# Reading the interface of a minibinder for ATP synthase subunit F

The target is ATP synthase subunit F from Eubacteriales: MRYYCISDDPDVLTGMRLAGVDGVCATTSKEVEAAVAKVSADPSVAVLLVTDGCYALYPERLDELKLTAEHPLVNIISDSRGSRREPNFITRLINEAIGIKI

The starting design is a 92-residue minibinder: SPFDGEVVEVFVFVFRGETKNGREFTIIIVIFVGKKGNLGIYIYVIFKDEPEPRAFDFYIPNAKEKKVKIDIDVDDDGNVTVTVTVTPKPHN

Folding the sequences together gives this model.
Amino acid sequence: MRYYCISDDPDVLTGMRLAGVDGVCATTSKEVEAAVAKVSADPSVAVLLVTDGCYALYPERLDELKLTAEHPLVNIISDSRGSRREPNFITRLINEAIGIKI
Amino acid sequence: SPFDGEVVEVFVFVFRGETKNGREFTIIIVIFVGKKGNLGIYIYVIFKDEPEPRAFDFYIPNAKEKKVKIDIDVDDDGNVTVTVTVTPKPHN
């Protein structure tokens, strides 16, 4: 069982890899489609993490995967550019709790 | 560890900045949310002029029952301080 990340942001990929999650960069609809197809065919991937940017490029298939609740489980990664994910207790906790001082 | 099949949500925050003396850095915060509201928090501070990221990690059990604050201080000399403050939630 493993996690896999599809990201349009190379910094997200860097962070995911540092945290032990492999992934691929995809910046076009065709690239996202190909990556999703590969992941869907791989039984070792239990959770697919997709950035908001990648989701916006190829939403129909990702919505289908998310709704069927089969392999893989699809999570959309939130970033500072906005998210389709509804705020919840944990989201509010994290957004209000991070302070960066330079 | 939140990786052992308990993870229900992942957040990634990316902040790009520079110190007053012009050192460029990227802060990457990866938060894994467990089924019971446990948090695995991984913080990486990457200076453009350094080969190794500065890494910090924290595990917060039952974060729904707590107030969690993360403060990251990056100074002009490239010193990075990360403070995580955890307090019980019912203070009302």

The binder's strands meet a target helix running from Asp11 to Ala19, a target strand around Ser78, and a second helix bearing Phe89, Ile90 and Ile94. The binder's fifth strand pairs with the target's C-terminal tail, from Ala97 to Lys101. All structures and binding outcomes here are computed predictions, untested by experiment. Each mutant is made from the running best, initially the starting design, and compared with it.

## The first two strands and nearby loops

Does K20P impair predicted binding? No, binding is left intact. The binder's loop residue Lys20 has no steady partner, and proline there only grazes target Ile102, so little is traded. The starting design remains the running best.

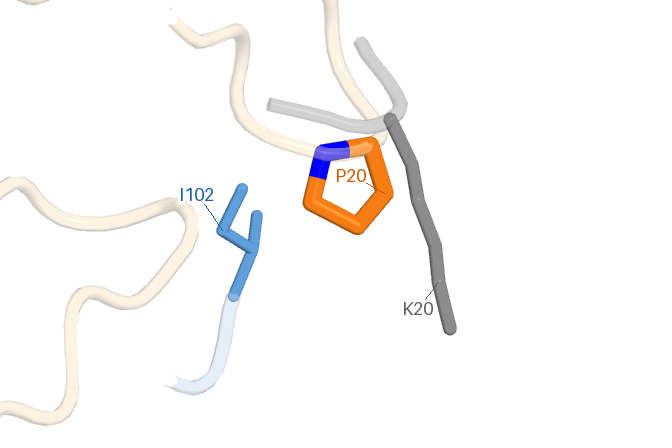
K20P beside target Ile102, with the old side chain in gray, the new one in orange and the target in blue. Dashes in these pictures mark polar contacts in a single prediction; only those that persist from model to model count as bonds in the text.

Is the effect of F13E with D73Y on predicted affinity positive, negative or null? Positive. On the first strand, Glu13 rests against target Ile94 as Phe13 did, and adds a hydrogen bond to target Ser80 that a phenyl ring cannot offer. On the fifth, Tyr73 lies against target Lys101, which Asp73 hardly reached, and binder Asp71 gains a salt bridge to that lysine. Some contacts lapse, including the bridge from binder Arg16 to target Asp9. This mutant alone cannot divide the credit, and both mutations are carried forward.

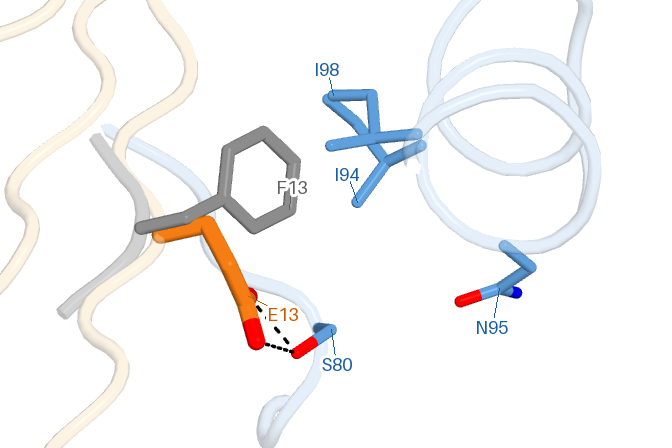
F13E among target Ser80, Ile94, Asn95 and Ile98.

Do F32R and K69E together strengthen or weaken the modelled complex? They weaken it greatly. Before the change, second-strand Phe32 sits against target Met16 and fifth-strand Lys69 brushes target Ala97. The mutant cannot be placed reliably, so its contacts are unknown. A charge in the hydrophobic surroundings of binder Phe32 is a plausible cause, though K69E may contribute. Neither is kept.

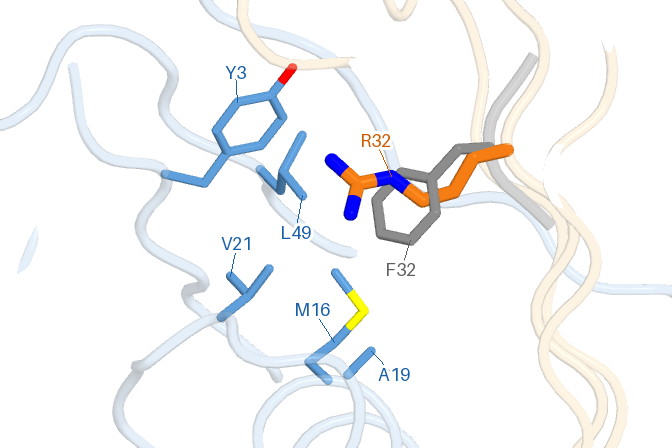
F32R, superimposed on the earlier design's pose, near target Tyr3, Met16, Ala19, Val21 and Leu49.

What is the expected affinity change for the G17L mutant? An increase. Gly17, on the first strand, has no side chain to offer, whereas leucine reaches target Ile100 and Ile102. Covering these hydrophobic tail residues probably explains the gain. Binder Lys20 also settles against target Ile102, and binder Arg16 recovers its bridge to target Asp9. G17L joins the running best.

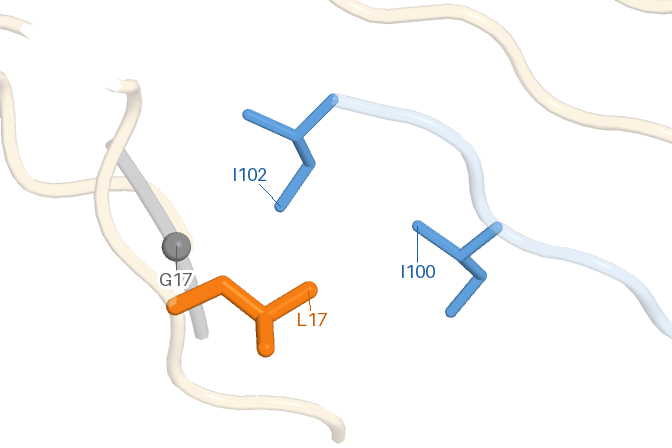
G17L with target Ile100 and Ile102.

Gain, loss or no change in predicted binding from G5M? No change. Gly5, in the binder's opening loop, skims target Met1 and Tyr3, and methionine finds no lasting partner. Added hydrophobic bulk seems to earn nothing without a surface to cover, so Gly5 stays.

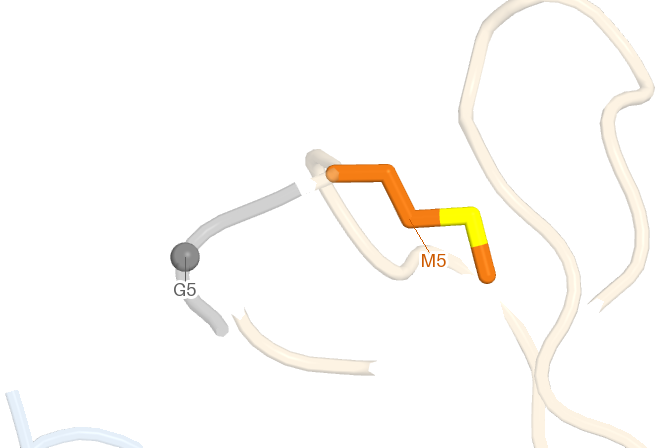
G5M, with the old binder superimposed on the new pose and no target residue near enough to draw.

## Along the target's helices and tail

Does Y44V impair binding in the model? Yes, severely. Tyr44, on the third strand, lies against target Leu18 and Ala19 and hydrogen-bonds to their backbone, at the end of the helix. Valine touches target Gly15 and Leu18 but has neither the ring's reach nor a hydroxyl, which likely accounts for the loss. Tyr44 stays.

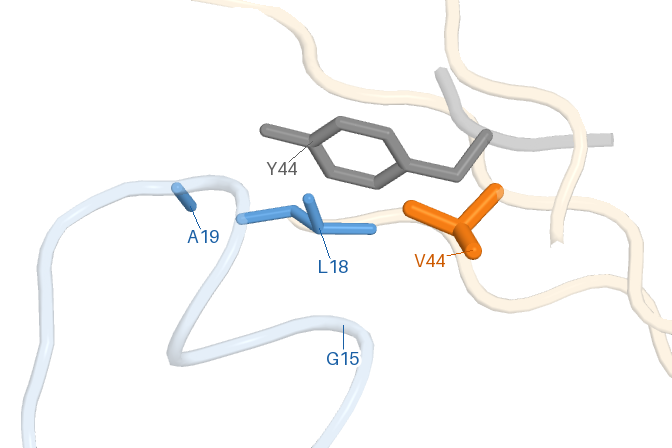
Y44V beside target Gly15, Leu18 and Ala19.

Is the predicted effect of the reversion Y73D positive, negative or null? Null. Aspartate gives up most of tyrosine's contact with target Lys101 at no evident cost. This suggests that F13E supplied most of the earlier joint gain, although the binder now also carries Leu17. The running best keeps Tyr73.

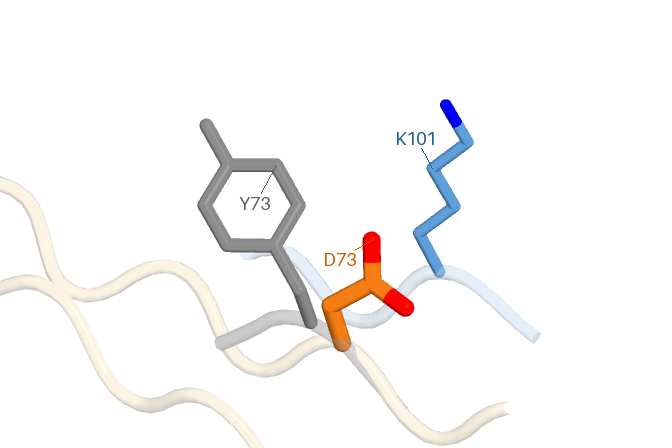
Y73D next to target Lys101.

Do D4F and K64Q strengthen or weaken the predicted complex? They do neither. Both lie in binder loops. Position 4 has no steady target contact as either residue, and Gln64 leans on target Phe89 as Lys64 did, so that contact appears not to need a charge. Neither mutation is adopted.

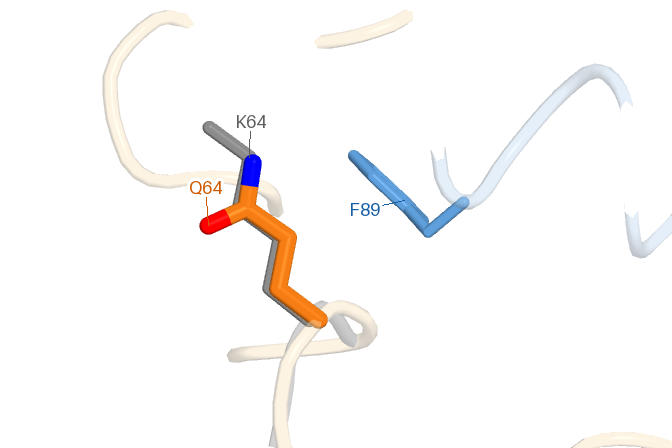
K64Q next to target Phe89.

What affinity change is expected from I46R? A large decrease. Third-strand Ile46 only grazes target Thr14 and Leu18, and arginine makes no stable contact. Elsewhere, binder Lys69 comes near the like-charged target Lys101. These changes hardly explain so large a loss, though a long, charged side chain may be difficult to house beside the helix. Ile46 is retained.

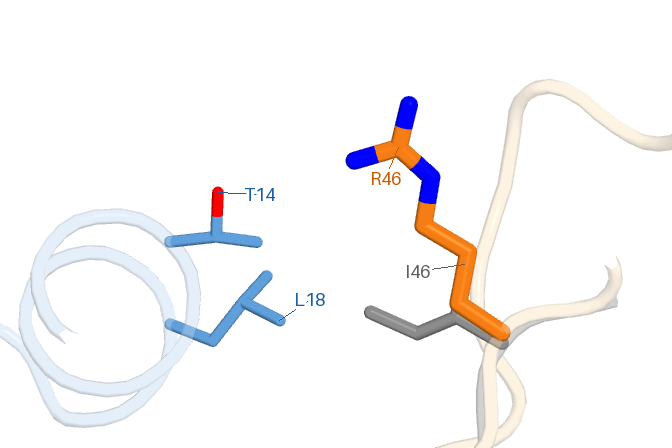
I46R near target Thr14 and Leu18.

Is a gain, a loss or no change predicted for Y44L? A large loss. Leucine still meets target Leu18, but gives up target Ala19 and the hydrogen bonds to the backbone. Binder Ala55 replaces Pro53 against target Leu18, and binder Lys69 again approaches target Lys101. With valine and leucine both falling short, hydrophobicity alone seems insufficient here, although neither separates the value of the ring from that of its hydroxyl. The tyrosine stays.

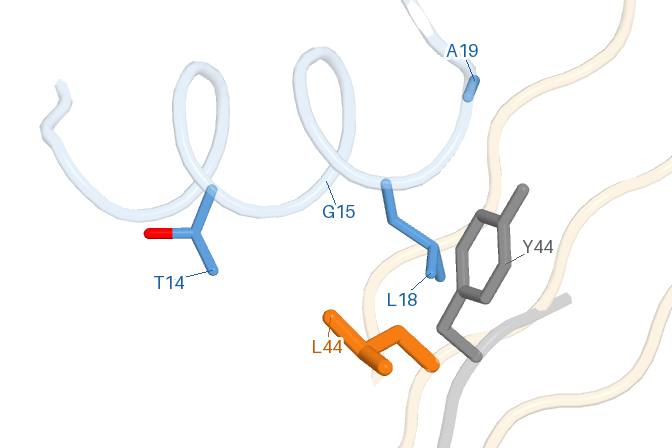
Y44L among target Thr14, Gly15, Leu18 and Ala19.

## Around target Ser80 and Asp11

Does E13Y with K67D impair predicted binding? Yes, binding is impaired. Binder Glu13 rests on target Ile94, while Tyr13 loses that contact and only brushes target Ser80. Binder Val30 also parts from target Met16. Position 67, on the fifth strand, has no steady partner before or after, which points toward E13Y without isolating it. Both mutations are dropped.

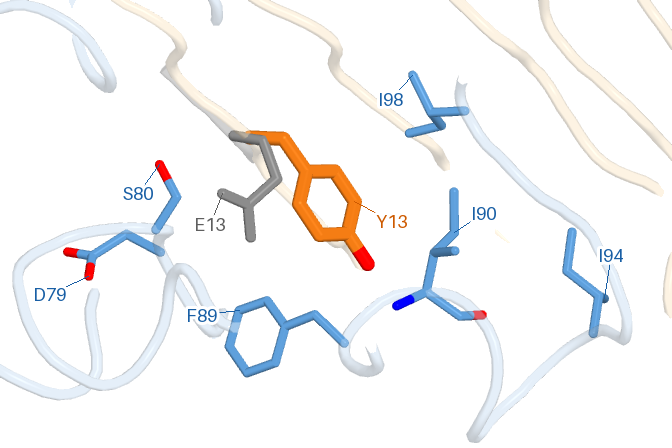
E13Y with target Asp79, Ser80, Phe89, Ile90, Ile94 and Ile98.

Is the effect of T26K on computed affinity positive, negative or null? Positive. Second-strand Thr26 scarcely reaches target Asp11, but the longer lysine lies against it and forms a salt bridge. Binder Arg16 already pairs with target Asp9 and Asp11, and this acidic patch apparently welcomes more positive charge. T26K is carried forward, even though binder Val30 loses touch with target Met16.

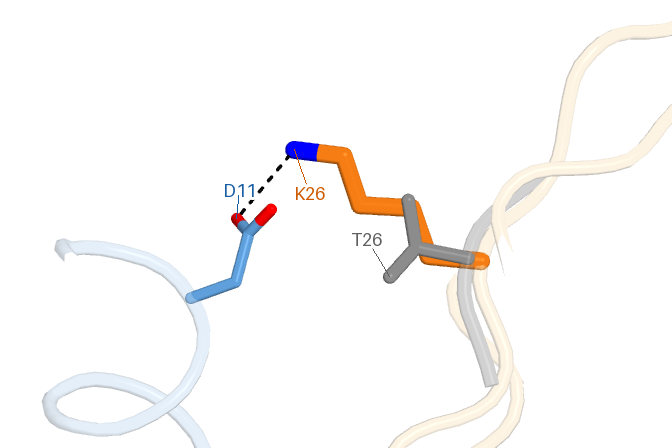
T26K beside target Asp11.

## The fifth strand and the opening loop

Does I72Y strengthen or weaken the modelled complex? It weakens it sharply. The backbone of binder Ile72 hydrogen-bonds to that of target Gly99 and Lys101. With tyrosine, those bonds vanish and the binder adopts a different pose, with the ring against target Phe89 and Ile90. The ring may not fit the paired strands, a reminder that backbone bonds can depend on the side chain. Ile72 stays.

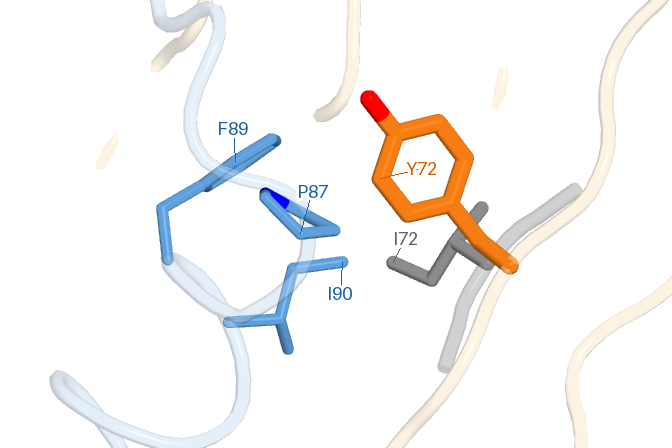
I72Y near target Pro87, Phe89 and Ile90, with the old binder superimposed on the new pose.

What is the expected affinity change for I72L? None to speak of. Leucine preserves the backbone bonds to target Gly99 and Lys101, although binder Lys69 slips off target Ala97. An aliphatic side chain of the same size seems to serve despite its different branching. The running best is unchanged.

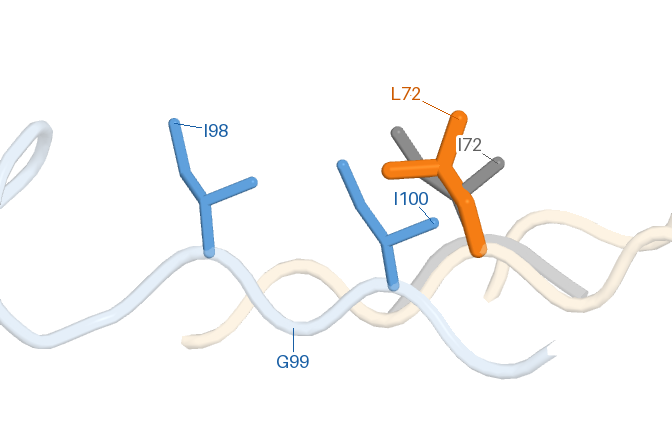
I72L alongside target Ile98, Gly99 and Ile100.

Gain, loss or no change in computed binding from E6W? No change. Neither glutamate nor tryptophan at this binder loop position holds a steady contact with the target, echoing the indifference of positions 4 and 5. Glu6 is retained.

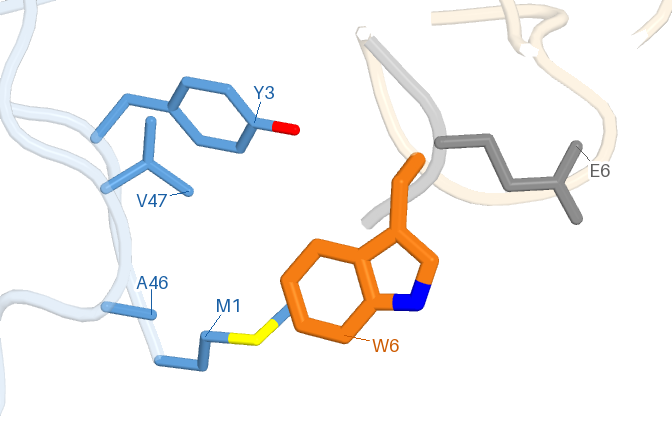
E6W with target Met1, Tyr3, Ala46 and Val47.

Is I72D predicted to impair binding? Yes, severely. Asp72 loses the backbone bonds to the tail and meets target Ile90 as the pose shifts. Binder Phe11 leaves target Ile90 and Ile94 for Ala97, and binder Glu13 loses its bond to the backbone of target Ser80. Taken with tyrosine and leucine, aspartate suggests that this position needs both moderate size and nonpolar character. The mutation is discarded.

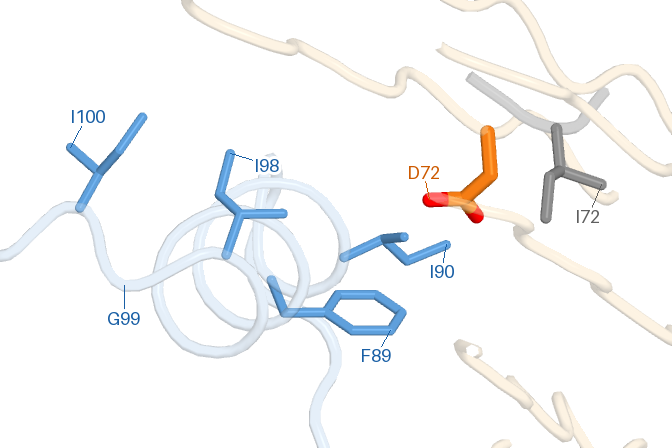
I72D among target Phe89, Ile90, Ile98, Gly99 and Ile100.

## Across the first and second strands

Is the predicted effect of V8N with K26N positive, negative or null? Strongly negative. On the first strand, position 8 only skims target Asn75 as either residue. Binder Asn26 forfeits the salt bridge to target Asp11, and binder Glu13 comes away from target Ile94. The missing bridge probably matters, but asparagine also suits a strand less well than valine, so either mutation may contribute. Neither is kept.

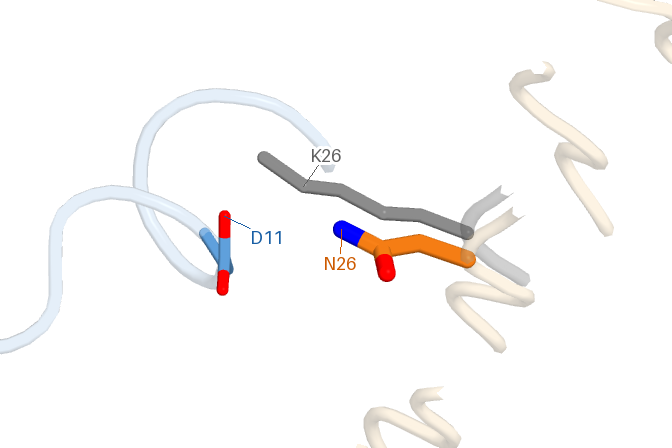
K26N beside target Asp11.

Does I29Y strengthen or weaken the computed complex? It weakens it. Second-strand Ile29 sits against target Ile98, and tyrosine reaches target Ile94 as well. Binder Val30 regains target Met16, but binder Leu39 and Lys69 lose target Phe89 and Ala97, respectively. The larger ring may disturb more packing than it adds, and Ile29 stays.

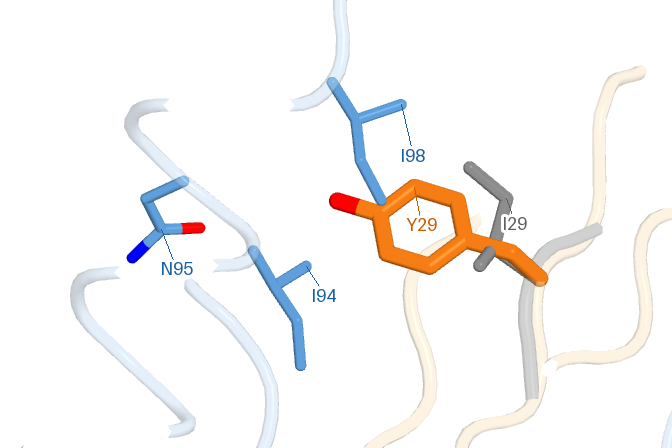
I29Y with target Ile94, Asn95 and Ile98.

## The whole interface

The best design overall carries F13E, G17L, T26K and D73Y, and is predicted to bind far better than the start: SPFDGEVVEVFVEVFRLETKNGREFKIIIVIFVGKKGNLGIYIYVIFKDEPEPRAFDFYIPNAKEKKVKIDIYVDDDGNVTVTVTVTPKPHN

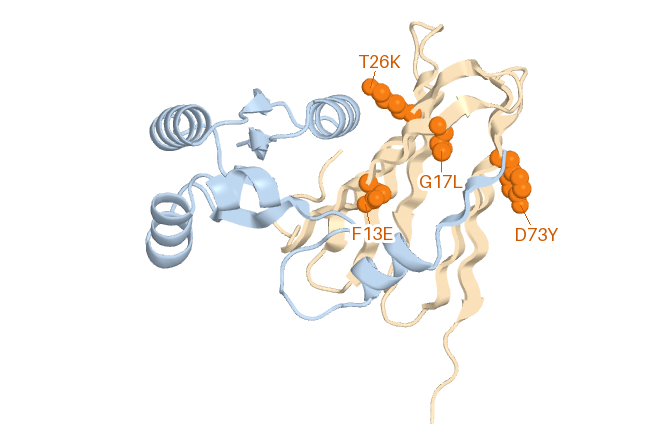
The final complex, with the target in pale blue, the binder in pale orange and the side chains changed by F13E, G17L, T26K and D73Y as orange spheres.

At the target's tail, the predictions favor backbone pairing through binder Ile70, Ile72 and Val74, with isoleucine or leucine at position 72. They also favor aliphatic cover, from binder Leu17 over target Ile100 and Ile102 and from binder Ile29 against target Ile98.

At the target's first helix, they favor positive side chains at binder positions 16 and 26 for the acidic patch, tyrosine at 44 to bond to the helix's end, and hydrophobic residues at 46 and probably 32. Glutamate appears to suit binder position 13, where it can bond to target Ser80 while resting on Ile94.

Binder positions 4 to 6, 20, 64 and 73 tolerate the substitutions tried. The predictions advise against valine or leucine at 44, arginine at 46 and probably 32, tyrosine at 29 or 72, and aspartate at 72.